# Shaping a nanobody against the transcriptional regulator YhcF

The nanobody in this study covered a largely helical surface of YhcF, a GntR-family DNA-binding transcriptional regulator from Actinomycetes. On this surface, aliphatic and aromatic side chains lay among acidic residues and short loops.

Target sequence: MNEDAGPIFRQVAAEIENAIVDGSLAEESQAPSSNELAAFHRINPATAAKGLNQLVADGVLTKRRGVGMFVATGAREQLLKRRRGEFADQYVRPLMTEAQKLGISAGELAAMIDDWTNQR

Starting nanobody: QVQLVESGGGLVQAGGSLRLSCVVSGSFWFLYSKGWYRQAPGKQRELVAAITRGGITKYVDSVKGRFTISKDNAKKTVYLQMNSLKPEDTADYFCNLTATSINRRSVWGQGTQVTVSS

Modelled complex:
Amino acid sequence: MNEDAGPIFRQVAAEIENAIVDGSLAEESQAPSSNELAAFHRINPATAAKGLNQLVADGVLTKRRGVGMFVATGAREQLLKRRRGEFADQYVRPLMTEAQKLGISAGELAAMIDDWTNQR
Amino acid sequence: QVQLVESGGGLVQAGGSLRLSCVVSGSFWFLYSKGWYRQAPGKQRELVAAITRGGITKYVDSVKGRFTISKDNAKKTVYLQMNSLKPEDTADYFCNLTATSINRRSVWGQGTQVTVSS
Repeated sequence: MNEDAGPIFRQVAAEIENAIVDGSLAEESQAPSSNELAAFHRINPATAAKGLNQLVADGVLTKRRGVGMFVATGAREQLLKRRRGEFADQYVRPLMTEAQKLGISAGELAAMIDDWTNQR
Repeated sequence: QVQLVESGGGLVQAGGSLRLSCVVSGSFWFLYSKGWYRQAPGKQRELVAAITRGGITKYVDSVKGRFTISKDNAKKTVYLQMNSLKPEDTADYFCNLTATSINRRSVWGQGTQVTVSS
């Protein structure tokens, strides 16, 4: 159980988003139902439903009345643009703040990044 | 609910190649990380290779450069290409699906025997 990663309904939503981003859940395909996700994860159906409804509110999923929820057309690109836009604040700003505290120069930081890129 | 069908094992001479396949049925393919494990007689089951939903791979050191894990999302199939086989690779090979992001879920195949003769 991974409750330290935030509320479970958020983890449900994040899991579906990650699958859309990595291509394993295709745009316009049907998402699992709240009951299916609840059974799979062994969680409360209301919690699974809350996660899926957040994705509908975000425009990542669409409801088709009487059928279920589907990945919205363009959802993958929308999610990628959002995550790229957040990248600087979530990752680069903390990185640069810590580098300044430790006295790591821009040249040293660039070398660290280059070393990482070449290790694959 | 989830079914695994493994194939591709057999007897092969050292230096040879085999390709293992694991076909997955069911609705939740995209939620699992996929992996191959092996177990030689009298030994504990060990990870051989894993691939995340996003395609990031991991290998045990003894097979790096010789084995390649891959997946086909459309066919819901995970593969293990095994090249330059050694007698030490002789084992039962098991397909495994694992989802751990919320609660741990793990599904095992029945295994396929690989025998590498010298």

Residues are numbered sequentially along each chain, without an antibody numbering scheme. All structures were predicted, and every outcome came from comparing computed interfaces rather than from measurement.

In the starting model, the binder's first complementarity-determining loop, CDR1, placed Phe30 against target Ile16, Ala19, Ser24, Leu25 and Pro32, and gathered Phe28, Leu31 and Tyr32 around target Phe40. CDR3 also reached target Phe40, along with Gln11, Val12, Glu15 and His41. Each variant was made from and compared with the best design so far, called the reference. Its substitutions were carried forward only if it ranked higher.

## The loops around target Phe40

Variant 1, Phe28Leu + Ile102Asn + Arg105Tyr, ranked about level with the reference. Leu28 still lay against target Pro32 and Phe40 but no longer reached Glu36. Neither Asn102 nor Tyr105 held a lasting contact, and binder Ser101 and Asn103 lost their hydrogen bonds. A new salt bridge from binder Arg53 to target Glu15 may have offset these losses.

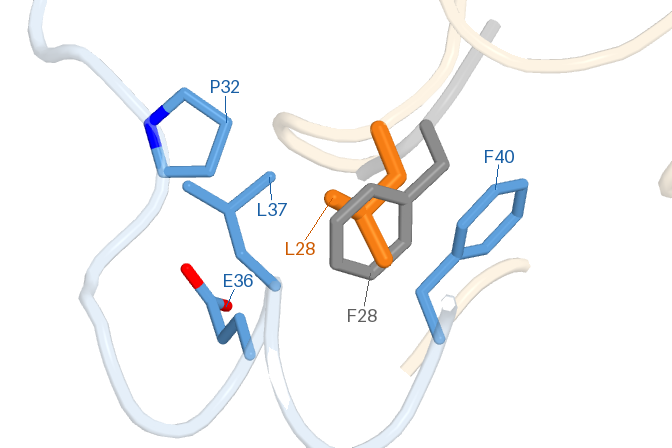
Phe28Leu beside target Pro32, Glu36, Leu37 and Phe40, with the old side chain in gray, the new one in orange and target residues in blue. Only one of the repeated predictions is pictured each time, with dashes for its possible hydrogen bonds; a bond that most other predictions lack is treated as absent in the text.

Variant 2 carried Arg105Lys alone, and computed binding went down. Arg105 had rested on target Phe40 and hydrogen-bonded to its backbone, despite the nearby positive charge of target Arg42. Lysine keeps the charge but lacks the flat guanidinium group, which may have mattered in this background. The variant could not be placed reliably, so its contacts offered no test of that idea.

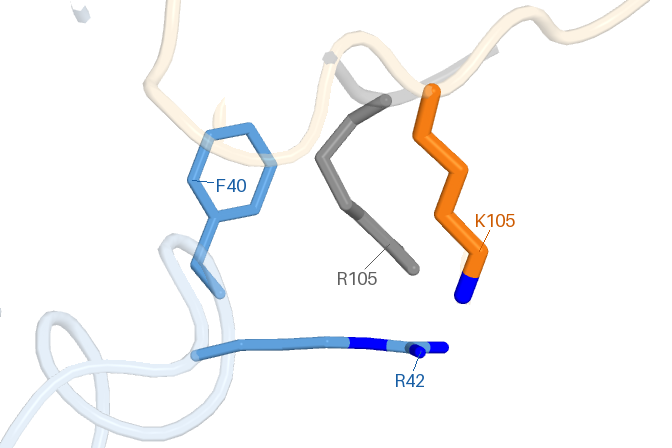
Arg105Lys near target Phe40 and Arg42.

Variant 3, Phe28Lys, ranked far lower. The phenyl ring had covered target Pro32, Glu36 and Phe40, and no dependable binding geometry emerged without it. Although lysine might pair with a glutamate, the cost of burying a charge between proline and phenylalanine probably outweighed any such attraction.

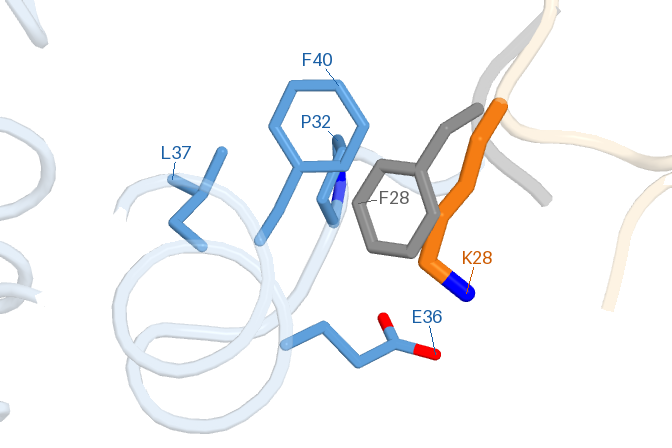
Phe28Lys with target Pro32, Glu36, Leu37 and Phe40.

In variant 4, Ser101Gly left computed binding essentially unchanged. Removing the hydroxyl removed a hydrogen bond to target Glu15, and glycine supplied no replacement. The bond apparently contributed little on balance, as often happens when water can satisfy both partners.

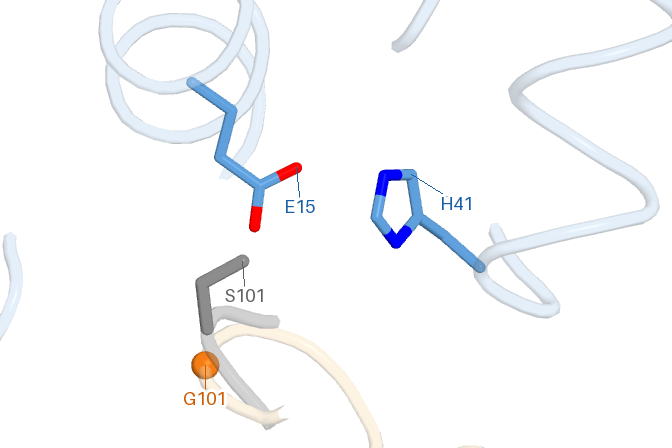
Ser101Gly next to target Glu15 and His41.

Variant 5 combined Phe30Leu + Ile102Gln and ranked lower. Phe30 had filled the patch around target Ile16 and Leu25, while Ile102 had leaned on target Gln11, Val12 and His41. Shrinking one hydrophobic side chain and making the other polar could each have impaired packing, but the modelled complex was uncertain and the effects could not be separated.

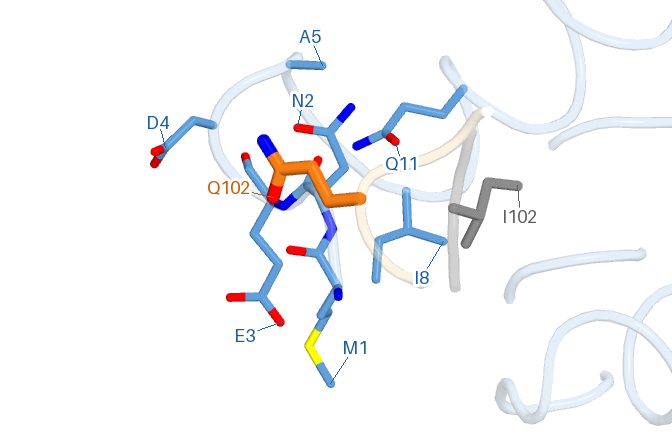
Ile102Gln, overlaid on the reference pose, near target Ile8, Gln11 and the amino terminus.

With Ser101Thr + Ile102Gln, variant 6, computed binding went down. The original residues had bonded to target Glu15 and packed beside target Val12, respectively; their replacements could not be located with confidence. Gln102 was common to this variant and the previous one, which cast suspicion on it, although it was never tested alone and polar Asn102 had been tolerated in variant 1.

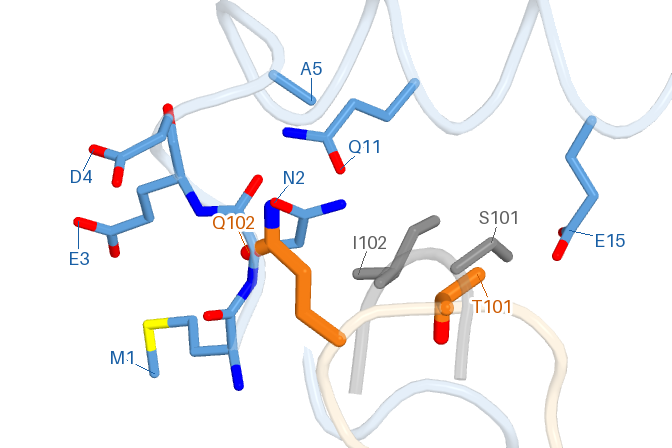
Ser101Thr + Ile102Gln, overlaid on the reference pose, with target Gln11, Glu15 and the amino terminus.

Variant 7, Phe28Val, ranked about the same as the reference. Like leucine, valine retained target Pro32 and Phe40 and gave up Glu36. Set beside the lysine result, this suggested that nonpolar character mattered more than an aromatic ring at position 28 in the starting design.

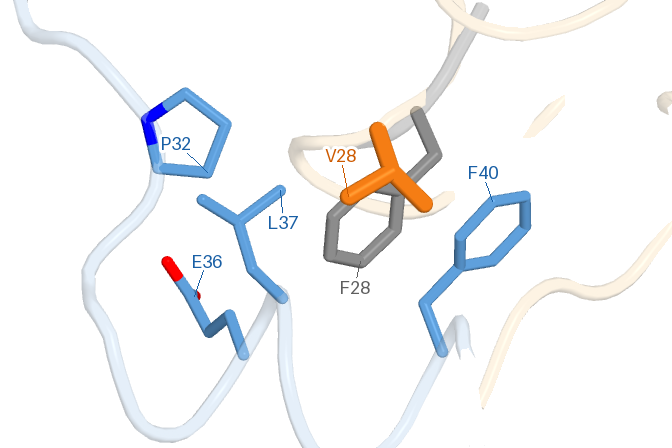
Phe28Val facing target Pro32, Glu36, Leu37 and Phe40.

Ser101Ile + Arg105Trp, variant 8, ranked lower. Bulky hydrophobic residues replaced the polar ones that had bonded to target Glu15 and the backbone of target Phe40. Crowding or lost hydrogen bonding may have contributed, but the prediction gave no trustworthy arrangement from which to judge.

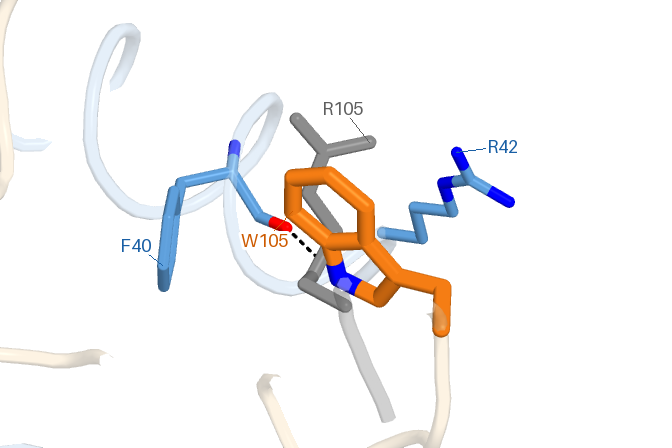
Arg105Trp beside target Phe40 and Arg42.

## The edge at target His41 and Arg42

Variant 9, Asn103Ser + Arg105Lys + Ser106Glu, ranked higher and became the reference. Asn103 had bonded to the backbone of target His41, and the shorter Ser103 also bonded to and packed against that histidine. Lys105 preserved the arginine's interactions with target Phe40, Glu106 made no persistent contact, and binder Ala99 drew away from Phe40. Because Arg105Lys alone had ranked lower, the gain presumably depended on one or both accompanying substitutions. The contacts did not reveal which.

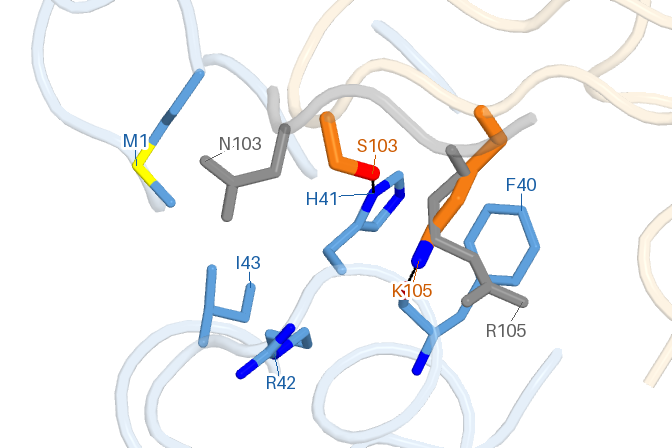
Asn103Ser + Arg105Lys along target Phe40, His41, Arg42 and Ile43.

Variant 10 introduced Gly54Asp + Ser103Asp, and computed binding went down. Asp103 traded target His41 for a salt bridge with target Arg42, while Asp54, in CDR2, brought a negative charge close to target Asp22. Binder Asn73 gained a bond to the Asp22 backbone, but binder Phe28 lost target Leu37 and Phe40, and Ser101 lost target Glu15. Repulsion and disturbed packing plausibly cost more than the new polar contacts returned.

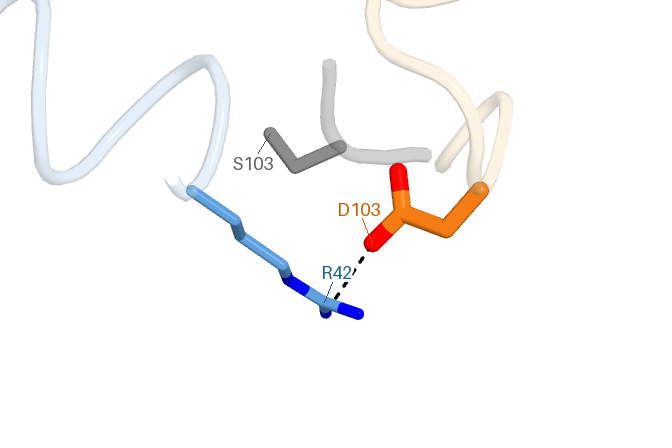
Ser103Asp and target Arg42, with the previous binder overlaid on the variant's pose.

## The surface spanning target Glu15, Phe40 and His41

Variant 11 changed only Ala99Tyr, and computed binding went up. Alanine had made no stable contact in the reference, whereas tyrosine lay against target Glu15, Phe40 and His41 and hydrogen-bonded to Glu15. Binder Arg53 also formed a salt bridge with that glutamate. Tyrosine appeared to suit this mixed site by offering a ring to the aromatic residues and a hydroxyl to the carboxylate. This variant became the reference.

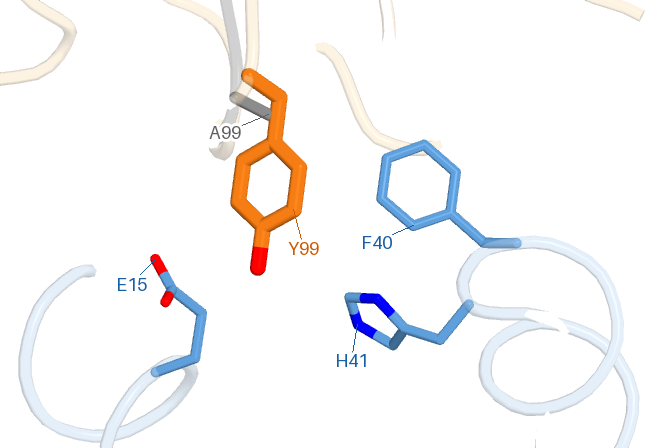
Ala99Tyr among target Glu15, Phe40 and His41.

Variant 12, Phe28Leu + Tyr99Phe, ranked lower. Phe99 retained the ring contacts but could not hydrogen-bond to target Glu15, and binder Arg53 lost its bridge to the same residue. Leu28 kept target Pro32 and Phe40 while losing Glu36 and Leu37. The earlier tolerance of smaller residues at position 28 pointed toward the missing hydroxyl, though reduced CDR1 packing could also have contributed.

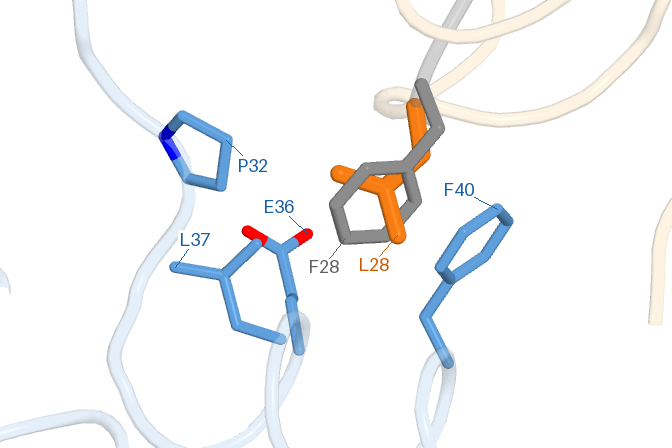
Phe28Leu against target Pro32, Glu36, Leu37 and Phe40.

For variant 13, Ser27Thr + Tyr32Leu + Tyr99Phe, computed binding went down sharply. Thr27, like serine, only grazed the target. Leu32 scarcely reached target Phe40, where tyrosine had packed, and Phe99 kept target Phe40 and His41 but lost Glu15 altogether. The bridge from binder Arg53 to Glu15 also disappeared. Loosening the hold on Phe40 and Glu15 together may explain the size of the drop.

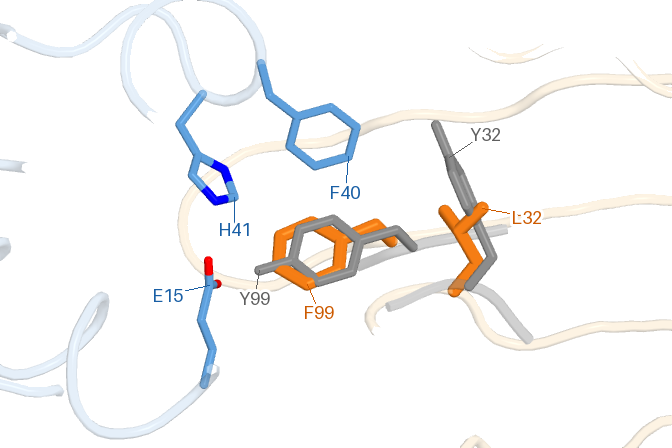
Tyr32Leu + Tyr99Phe around target Glu15, Phe40 and His41.

Variant 14, Phe28Arg + Arg53Gly + Lys105Trp, ranked far lower. It put a charge at the largely nonpolar site of Phe28, removed the arginine that had paired with target Glu15 and Asp22, and replaced the lysine bonded to the target Phe40 backbone. No reliable complex was predicted. The result echoed Phe28Lys, but could not be assigned to any one substitution.

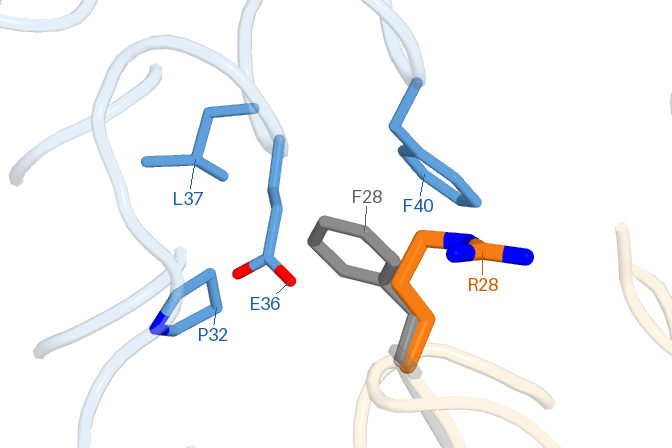
Phe28Arg, overlaid on the reference pose, with target Pro32, Glu36, Leu37 and Phe40.

Tyr32Phe + Ser101Gly, variant 15, ranked higher, and both substitutions entered the reference. Phe32 maintained the packing against target Phe40. Gly101 gave up the hydrogen bond to target Glu15, and binder Arg53 lost its bridge there, so neither interaction seemed essential. These contacts did not explain the gain. Since Ser101Gly had been neutral in the starting design, the benefit may have come from the less polar ring at position 32, or from glycine's flexibility in a loop that now held Tyr99.

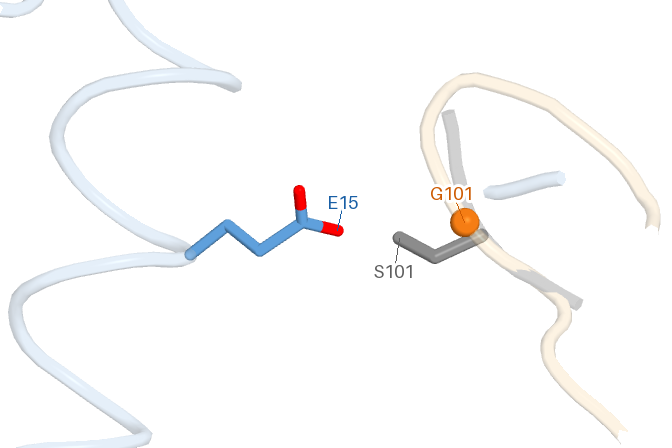
Ser101Gly beside target Glu15.

## CDR3 and the target's amino-terminal region

Variant 16, Tyr99Ser + Gly101Pro, sent computed binding far down. Ser99 touched target Phe40 but could not span to Glu15 or His41, and Pro101 met target Met1 and Asn2. Elsewhere, binder Ser27, Phe30 and Arg53 lost polar links to target Glu36, Ser24 and Asp22, respectively. Such scattered losses suggested that removing the ring while stiffening the loop had altered how the whole binder sat.

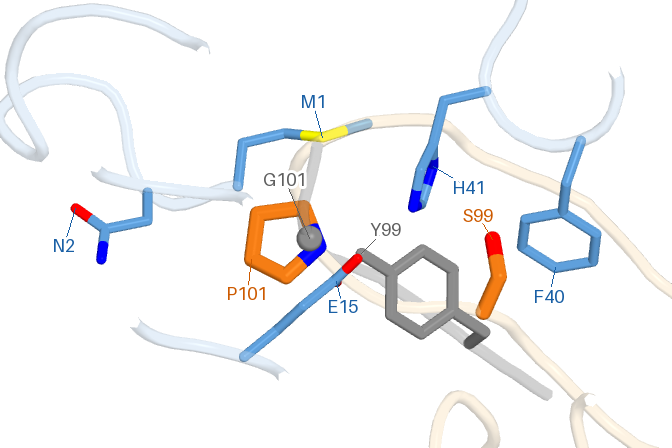
Tyr99Ser + Gly101Pro with target Met1, Asn2, Glu15, Phe40 and His41.

Variant 17, Thr100Arg, made no appreciable difference to the ranking and was not retained. Neither side chain engaged the target consistently, although binder Ile102 gained a contact with target Glu15. Position 100 probably accepted a large, charged residue because it lay outside the packed interface.

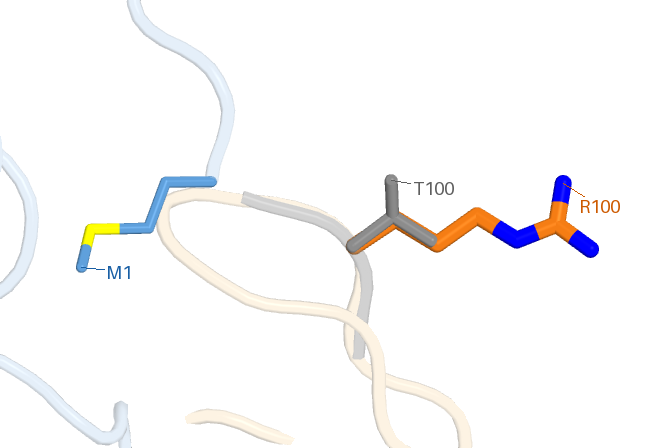
Thr100Arg near target Met1.

Variant 18, Gly54Lys + Tyr99Met + Gly101Leu, ranked far lower. Methionine lacked the ring and hydroxyl with which Tyr99 had engaged target Glu15, Phe40 and His41. Long side chains also replaced Gly54, which had skimmed target Asp22, and Gly101, which had made no regular contact. Lost packing and crowding were both plausible causes, but the binder's position was too uncertain to distinguish them.

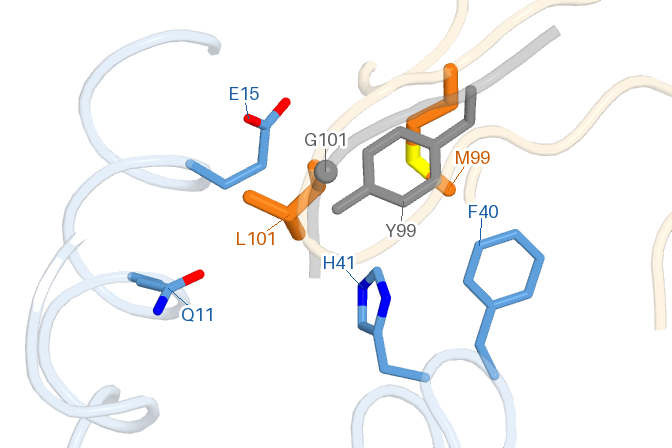
Tyr99Met + Gly101Leu near target Gln11, Glu15, Phe40 and His41.

## The interface as a whole

The best design was variant 15, which carried Tyr32Phe + Ala99Tyr + Ser101Gly + Asn103Ser + Arg105Lys + Ser106Glu. It ranked far higher than the starting nanobody, and its interface was predicted with moderate confidence.

Final nanobody: QVQLVESGGGLVQAGGSLRLSCVVSGSFWFLFSKGWYRQAPGKQRELVAAITRGGITKYVDSVKGRFTISKDNAKKTVYLQMNSLKPEDTADYFCNLTYTGISRKEVWGQGTQVTVSS

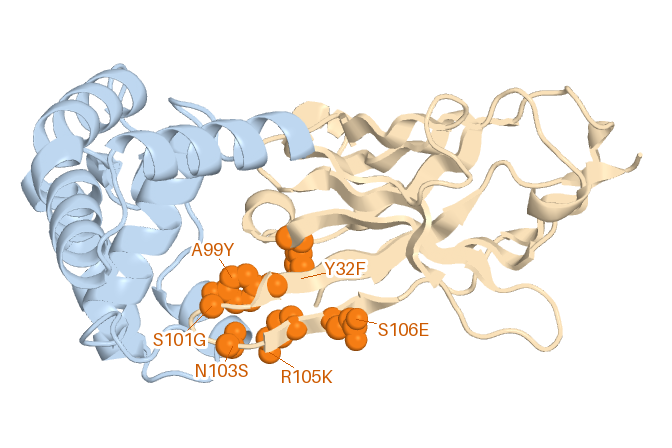
The final complex, with the target in pale blue, the binder in pale orange and side chains that differ from the start as orange spheres.

The predictions favored a hydrophobic CDR1 surface, with Phe28, Leu31 and Phe32 surrounding target Phe40 and Phe30 covering the patch at target Ile16 and Leu25. Position 28 accepted smaller nonpolar residues in the starting background, while position 32 appeared to prefer a ring. The clearest gain from a single substitution was tyrosine at position 99, which joined packing against target Phe40 and His41 to a hydrogen bond with Glu15.

Around this core, the favored design placed Ser27 at target Glu36, Arg53 at Asp22, Ile102 at Val12, Ser103 at His41 and Lys105 at the Phe40 backbone, although their individual benefits were not established. Serine or glycine suited position 101. The predictions argued against a positive charge at position 28 and, on the less direct evidence of combined substitutions, against replacing Tyr99, enlarging residue 101, or introducing glutamine at 102, tryptophan at 105 or an acidic side chain beside target Asp22.